Mutating a minibinder against D-alanine--poly(phosphoribitol) ligase subunit 2

The target is bacterial D-alanine--poly(phosphoribitol) ligase subunit 2.

Target sequence: MEKVRDFVTEYIQREYTISEQMDIMELNYIETGYIDSLGLVQFIATIEDEFAIEFTEDELENPDIKVVGKLIHLIEKKIDGREM

Starting minibinder sequence: SSPRERIRELLEELRAARRRAPLGRVAGRILMLRIIYIETDDKREALGAARLMKEYARELAEIAGGDEEVRRLAERMEELAEEIIEELEEEAQ

A model of the two together, with the target as the first chain:
């Protein structure tokens, strides 16, 4: 849980400094320009490789994936649903 | 037919192949590029997406193993990506 949040937020912060007054969990990192459309594909690929998960087409098309807190929740859900 | 229609057709074939074969994360990444490709008016984004599609199509061919249907699909995706790259590079001259 903390590993997913740290990975996602640190990835986004590598390019941009996020204000301490901003609730990062509510950040839409695409609409604000922190990550562009091609960057999103690379970000998702990096996440899939890091946590050994696979997003479905429906998940990738859902605008929730562009909001930090909702993305973290989806990743955690995928990790919990993963079978060995 | 237009590149968008040709991409859509290949993606429908990819979805069908996913239902019968484990294509892994590569299939998801190719499908995600469709979102960029269909929705963007930016030629540089389209070019970048086509270059990634070419790379992922090569990976798809590698994981196909003996599945000739998936291998041929991957080859067609790579060919389409190459055509798009050439077309966009000519427009940038």
């Amino acid at each position: 849980m903390e590993k997913v949040r740290d990975f996602v937020t640190e990835y986004i912060q590598r390019e941009y400094t996020i204000s301490e007054q901003m609730d990062i969990m509510e950040l839409n990192y695409i609409e604000t320009g922190y990550i562009d459309s091609l960057g999103l594909v690379q970000f998702i690929a990096t996440i899939e490789d890091e946590f050994a998960i696979e997003f479905t087409e429906d998940e990738l098309e859902n605008p929730d994936i562009k909001v930090v807190g909702k993305l973290i929740h989806l990743i955690e859900k995928k990790i919990d649903g993963r079978e060995m | 037919s237009s590149p968008r229609e040709r991409i859509r057709e290949l993606l429908e074939e990819l979805r069908a192949a996913r239902r019968r074969a484990p294509l892994g994360r590569v299939a998801g990444r190719i499908l995600m590029l469709r979102i960029i490709y269909i929705e963007t008016d930016d030629k540089r984004e389209a070019l970048g997406a086509a270059r990634l599609m070419k790379e992922y199509a090569r990976e798809l061919a590698e994981i196909a193993g003996g599945d000739e249907e998936v291998r041929r699909l991957a080859e067609r995706m790579e060919e389409l990506a190459e055509e798009i790259i050439e077309e966009l590079e000519e427009e940038a001259q």

Every structure and outcome here is a computational prediction, and no binding has been measured.

1. The first candidate carries L33E/I35R, both in helix 2 of the binder. Leu33 rests against the target's Val41, while Ile35 only grazes its Glu61. The modelled interface deteriorates, so the starting sequence remains the working design. The candidate cannot be placed reliably on the target, leaving its new contacts unknown. A carboxylate beside nonpolar Val41 is a plausible cost, though the two mutations cannot be separated.

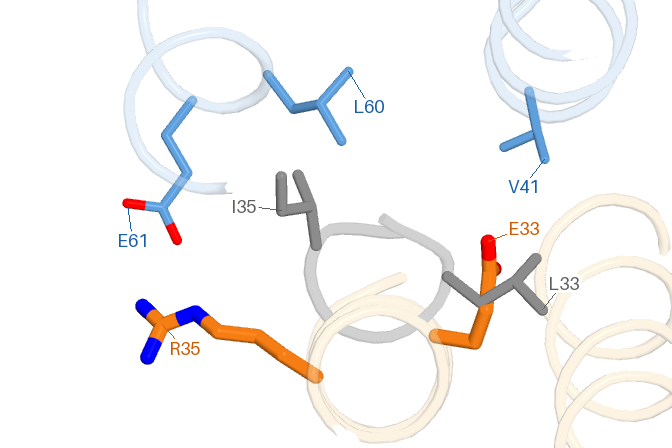
L33E/I35R laid onto the earlier design's pose, with old side chains in gray, new ones in orange, and target Val41, Leu60 and Glu61 in blue. Dashes in these pictures mark polar contacts in a single prediction; some don't hold up in repeat predictions, and the text doesn't count them.

2. Next comes R29K/M32R/E45L. In helix 2, Arg29 contacts target Ala45 and forms salt bridges with Glu48 and Asp49, while Met32 nestles among target Leu40, Val41, Ile44 and Leu60. Glu45, in helix 3, brushes target Ser37 and Leu38. Predicted affinity is lower, and the mutations are dropped. No dependable pose emerges, but placing a charge in the hydrophobic patch that holds Met32 is probably unfavorable.

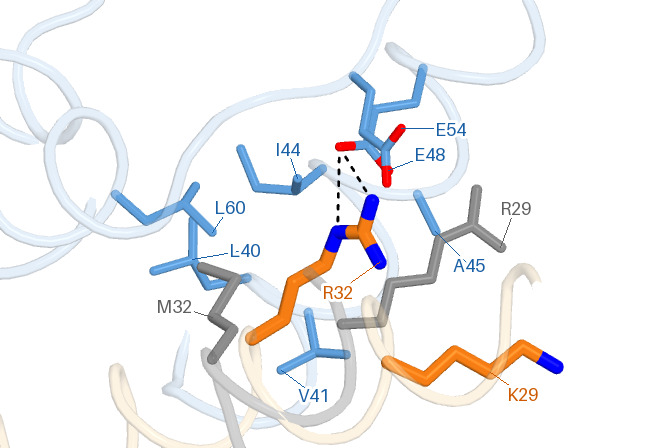
R29K/M32R with target residues including Leu40, Val41, Ile44, Glu48 and Leu60.

3. L52M/M77I changes Leu52 in helix 3, which touches target Leu38, and Met77 in helix 4, which has no lasting target contact. This candidate outperforms the start in silico and becomes the working design. Met52 reaches target Val41 and Gln42 as well as Leu38, Ile77 stays out of contact, and binder Arg34 loses its salt bridge to target Glu61. The longer, flexible methionine may cover this surface better, although Ile77 could also contribute.

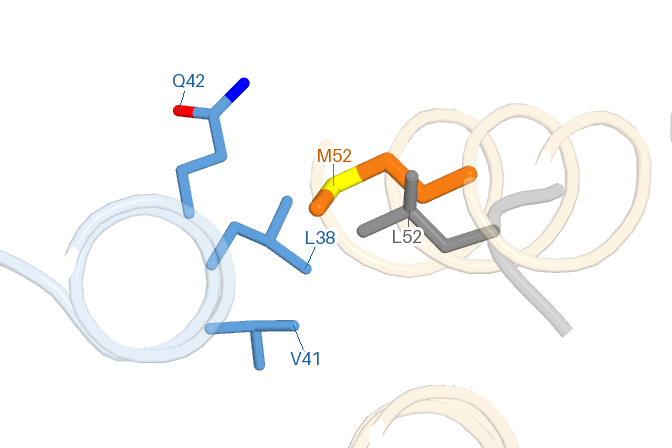
L52M beside target Leu38, Val41 and Gln42.

4. R29I alone replaces the arginine that lies against target Ala45 and pairs with Glu48 and Asp49. The mutation is predicted to diminish binding and is not kept. The new pose is uncertain, but a short, uncharged isoleucine cannot form either salt bridge, which likely explains the loss.

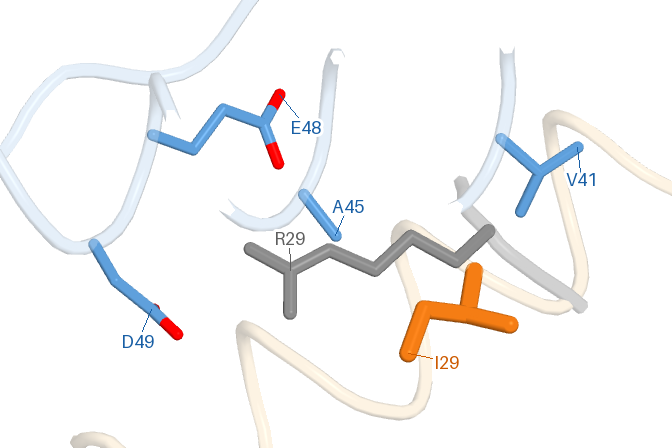
R29I near target Val41, Ala45, Glu48 and Asp49.

5. R25D reverses a charge early in helix 2. Arg25 forms a salt bridge with target Asp49, hydrogen-bonds to the backbone of Glu48 and Ile53, and lies along those two residues and Glu54. Predicted affinity is far lower, so Arg25 stays. The model finds no trustworthy placement. Aspartate's side chain cannot donate those hydrogen bonds, and the acidic surroundings presumably repel it.

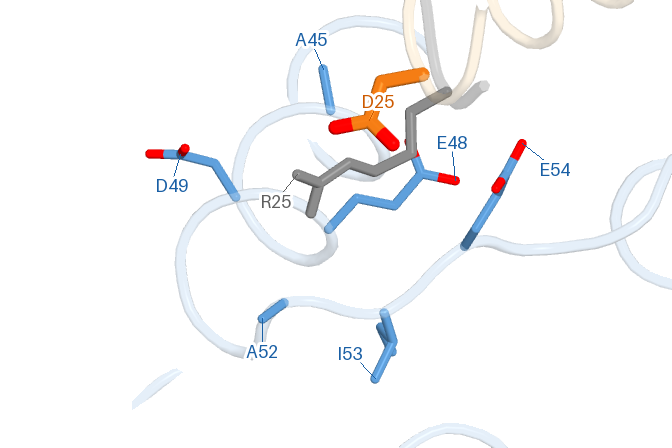
R25D with target residues including Glu48, Asp49, Ile53 and Glu54.

6. R29K/L33F alters two positions a turn apart on helix 2: Arg29, which bridges target Glu48 and Asp49, and Leu33, which meets target Val41. The candidate is expected to be a much weaker binder and is set aside. Its contacts are unresolved. Lysine keeps the charge but lacks arginine's broad hydrogen-bonding group, and phenylalanine may crowd Val41. Candidate 2 also contains R29K and suffers less, so the accompanying mutations seem to matter.

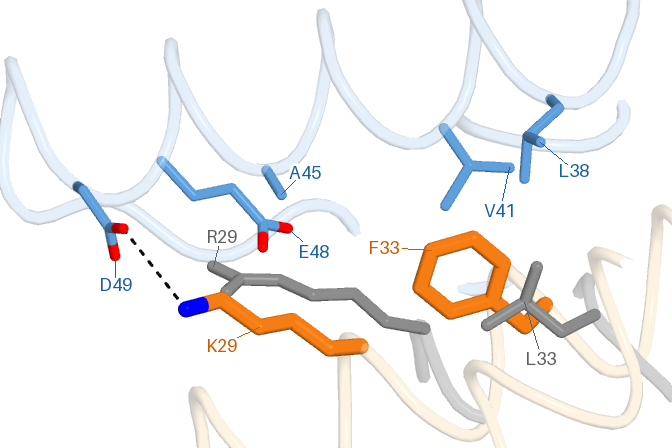
R29K/L33F alongside target Leu38, Val41, Ala45, Glu48 and Asp49.

7. In R29Y/Y56Q, tyrosine replaces the arginine paired with target Glu48 and Asp49, and glutamine replaces a helix 3 tyrosine that skims target Val41 and Ala45. The modelled interface deteriorates sharply, and neither mutation is retained. There is no reliable geometry to inspect. Losing the positive charge at position 29 is a likely cause, but the change at 56 may add to it.

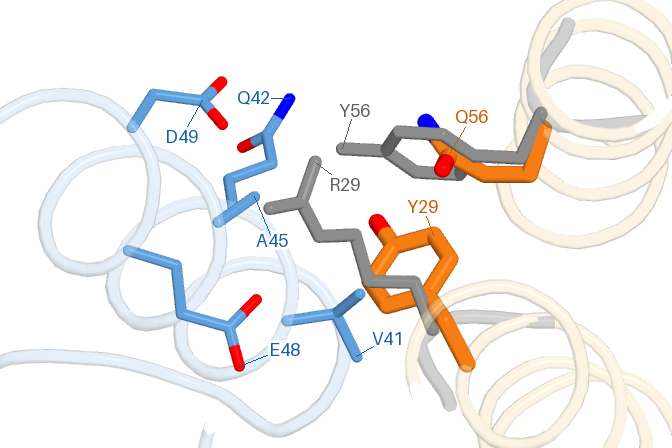
R29Y/Y56Q superimposed on the earlier design's pose, near target Val41, Ala45, Glu48 and Asp49.

8. R29T/M52F again exchanges the salt-bridging Arg29, now together with Met52, which covers target Leu38, Val41 and Gln42. It underperforms by a wide margin in silico and is discarded. How it would dock is unclear. Threonine is short and neutral, and so probably a poor partner for the target's acids, while a rigid ring may fit less readily than methionine.

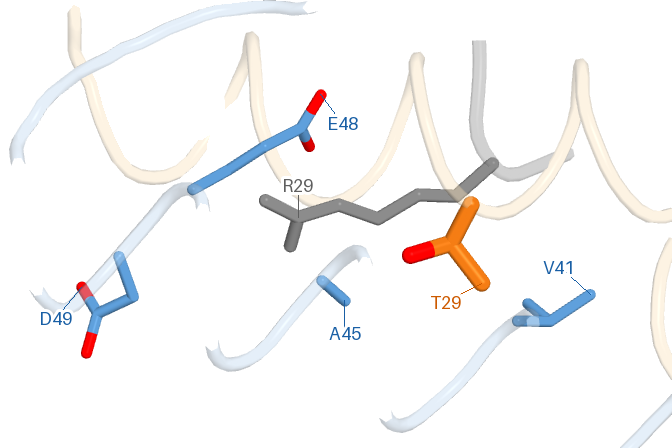
R29T in the vicinity of target Val41, Ala45, Glu48 and Asp49.

9. I36K/E45I involves Ile36 of helix 2, which sits against target Ser37 and Leu38, and Glu45 of helix 3, which also leans on Leu38 in the working design. The pair is predicted to diminish binding, and the working design stands. Without a credible pose, one can only suspect that charged lysine suits Leu38 less well than isoleucine does.

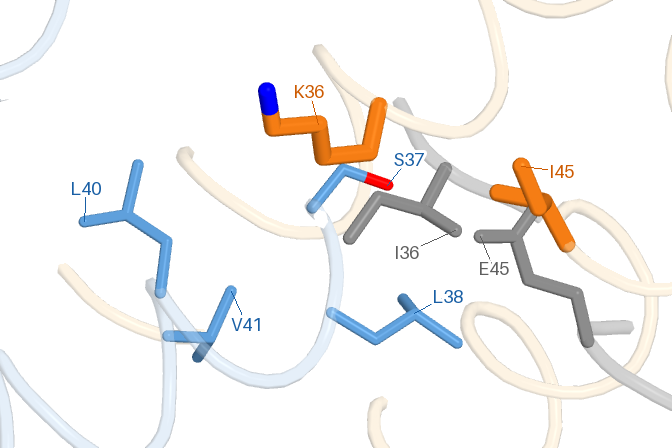
I36K/E45I next to target Ser37, Leu38, Leu40 and Val41.

10. G24N/A49G changes two small binder residues. Gly24, in a loop, lightly touches target Glu54, and Ala49, in helix 3, just reaches target Leu38. Predicted affinity is lower, so both are restored. The placement is uncertain, and such faint contacts explain little. Backbone effects are possible, since glycine permits unusual loop shapes but tends to destabilize helices.

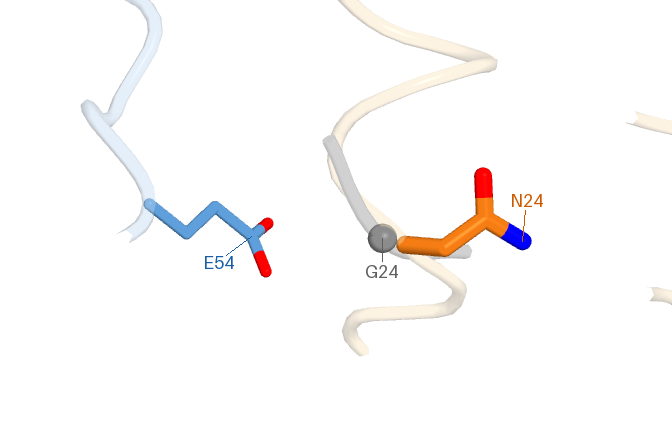
G24N overlaid on the earlier design's pose, beside target Glu54.

11. E45L/A49L puts two leucines on helix 3, where Glu45 contacts target Leu38 and Ala49 grazes it. This is expected to be a weaker binder and is not carried forward. The model does not settle on an arrangement. Although leucine matches Leu38 chemically, there may be too little room for the added bulk, or Glu45 may be useful in itself.

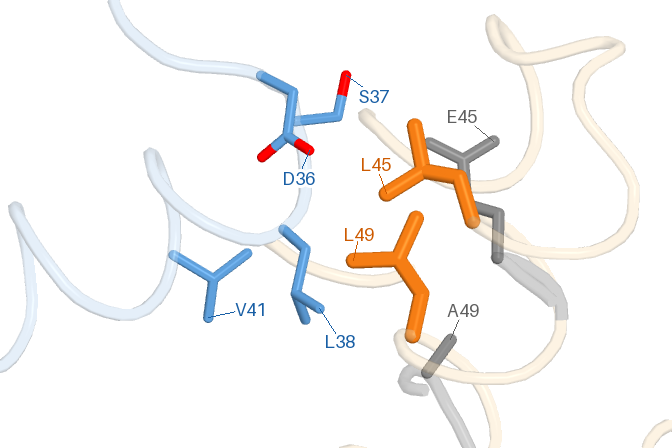
E45L/A49L with target Asp36, Ser37, Leu38 and Val41.

12. R29W places tryptophan where arginine spans target Ala45, Glu48 and Asp49. The candidate underperforms in silico, and Arg29 remains. No new contacts can be assigned with confidence. Taken with R29I, this suggests that hydrophobic bulk, whether branched or aromatic, does not make up for arginine's pairing with the two acids.

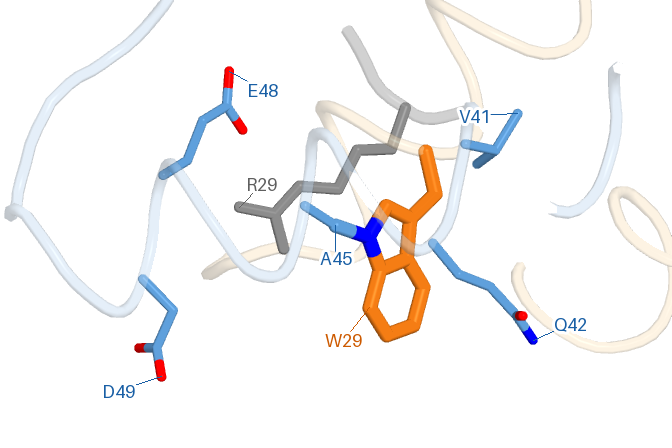
R29W near target Val41, Gln42, Ala45, Glu48 and Asp49.

13. A27E/L80V mutates Ala27 in helix 2 and Leu80 in helix 4, neither of which consistently touches the target. Predicted affinity is higher, and both mutations enter the working design. The new side chains also lack steady contacts. Elsewhere, binder Gly24 gains a backbone hydrogen bond to target Glu54, while binder Arg18 loses its salt bridge to that residue. These contacts do not clearly explain the gain, which may reflect a small shift in the binder's helices.

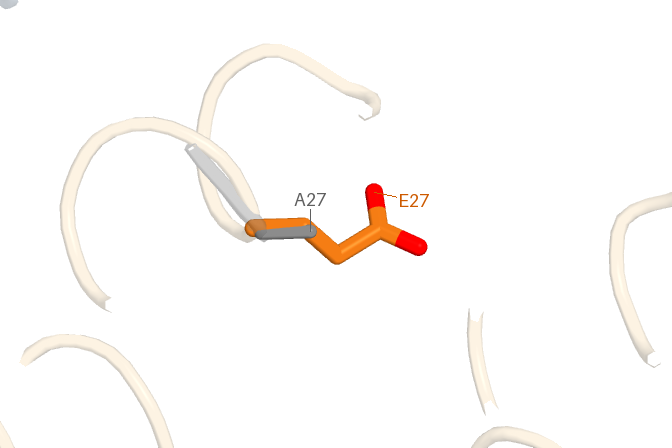
A27E, with no target residue close enough to be drawn.

14. I35K replaces a helix 2 isoleucine that has no persistent target contact in the working design. The mutation is predicted to boost binding and is adopted. Lys35 lies against target Glu61 and forms a salt bridge with it, while the hydrogen bond from binder Gly24 disappears. A long, positive side chain apparently engages an acid that isoleucine cannot use. In hindsight, this makes L33E the likelier culprit in candidate 1, although arginine and lysine need not behave alike.

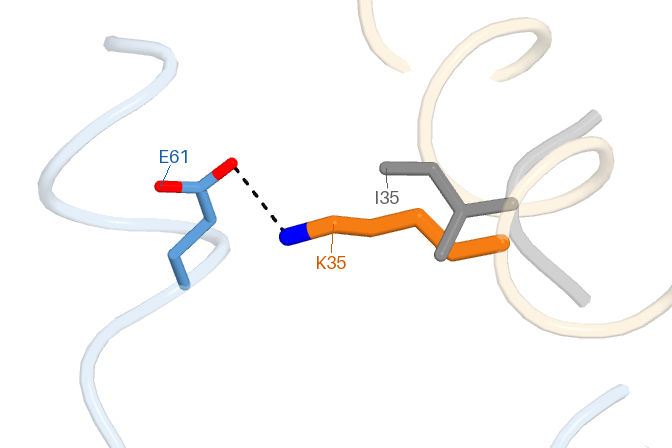
I35K beside target Glu61.

15. Y56H substitutes histidine for the helix 3 tyrosine that only brushes target Val41 and Ala45. The candidate is expected to be a far weaker binder, so Tyr56 is kept. His56 makes no steady contact with the target, but losing so light a touch hardly accounts for the size of the effect. The larger ring may support neighboring side chains or shield the edge of the interface.

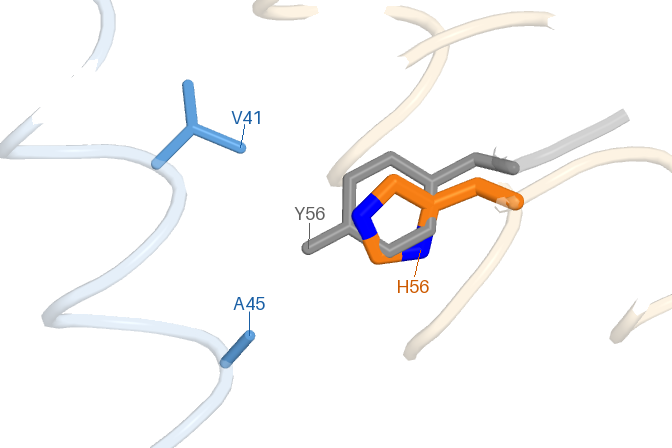
Y56H with target Val41 and Ala45.

16. L31I/R34L/A46K combines two mutations in helix 2 with one in helix 3. Leu31 rests on target Glu57, whereas Arg34 by now has no stable target contact, and neither does Ala46. The modelled interface improves, and all three join the working design. Ile31 still meets Glu57, and Leu34 and Lys46 make no lasting contacts. Binder Arg29 gains a hydrogen bond to the backbone of target Ala45 and loses contact with Val41. Helix 2 may be seated a little differently, but no single mutation can be credited.

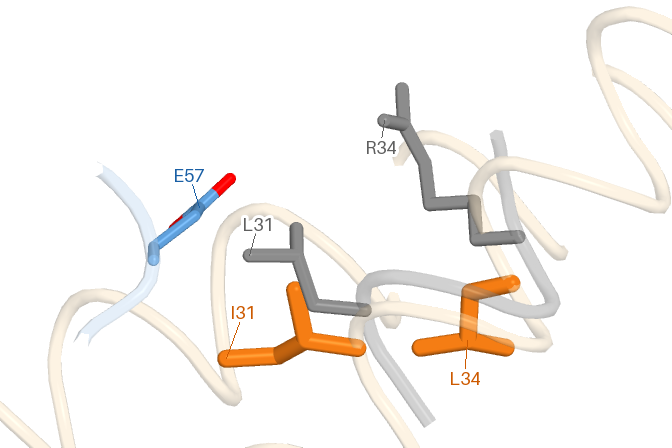
L31I/R34L near target Glu57.

17. R29E/G48W changes Arg29, with its hydrogen bond to target Ala45 and salt bridges to Glu48 and Asp49, and the binder's Gly48, which skims target Leu38 from helix 3. Predicted affinity is much lower, and the working design is unchanged. The complex is too uncertain to interpret. Glutamate would probably be repelled by the two acids, and tryptophan may not fit where glycine sits.

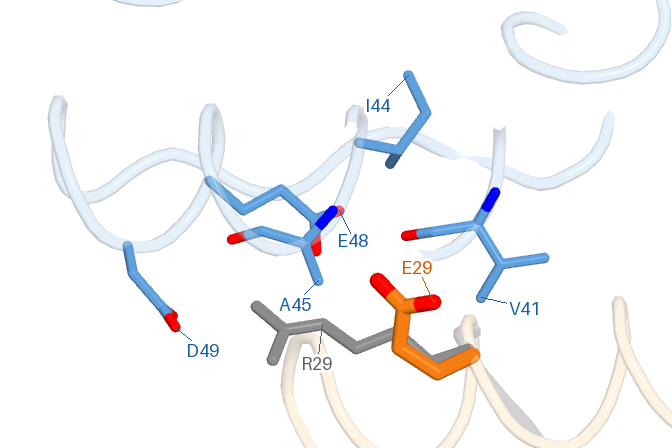
R29E placed on the earlier design's pose, with target Val41, Ile44, Ala45, Glu48 and Asp49.

18. R15K swaps one positive residue for another in helix 1, where Arg15 forms a salt bridge with target Glu57. The candidate underperforms in silico, so the arginine stays. Lys15 preserves the salt bridge, but binder Ile31 no longer rests on Glu57. Arginine's reach and shape may hold that glutamate where Ile31 can meet it.

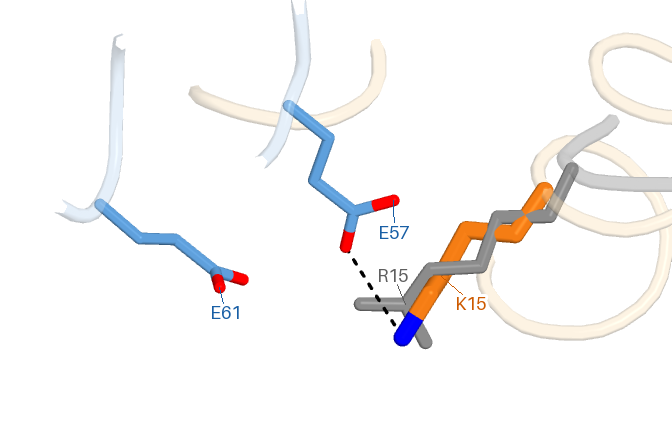
R15K alongside target Glu57 and Glu61.

The best design overall is candidate 16, which carries A27E/L31I/R34L/I35K/A46K/L52M/M77I/L80V. It is expected to be a much stronger binder than the starting design, and its interface is modelled with confidence.

Final sequence: SSPRERIRELLEELRAARRRAPLGRVEGRIIMLLKIYIETDDKREKLGAARMMKEYARELAEIAGGDEEVRRLAERIEEVAEEIIEELEEEAQ

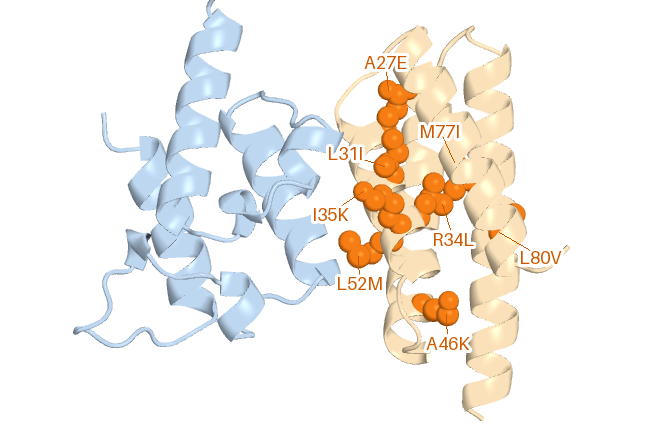
The whole final complex, with the target in pale blue, the binder in pale orange, and side chains that differ from the start as orange spheres.

The predictions favor a binder that covers the target's hydrophobic patch and meets the flanking acids with long, positive side chains. On one flank, binder Arg25 and Arg29 engage target Glu48 and Asp49 and hydrogen-bond to the backbone of Ile53 and Ala45, while binder Arg18 pairs with target Glu54 in the final model. On the other, binder Arg15 pairs with target Glu57, and Lys35 with both Glu57 and Glu61. Arginine is preferred to lysine at position 15, and lysine to isoleucine at 35.

Between these flanks, the models favor nonpolar side chains of moderate size. Binder Met32 covers target Leu40, Val41 and Leu60, Leu33 meets Val41, Ile36 meets Ser37 and Leu38, and Met52 spans Leu38, Val41 and Gln42. Binder Ile31 and Glu45 add packing against target Glu57 and Leu38, respectively. These preferences are less certain, because they rest on contacts and combined mutations.

The predictions argue against replacing binder Arg29, putting an acid at position 25, or trading Tyr56 for histidine despite its sparse contacts. More tentatively, they disfavor charges at binder positions 32, 33 and 36, and added bulk at 33, 48, 49 and 52.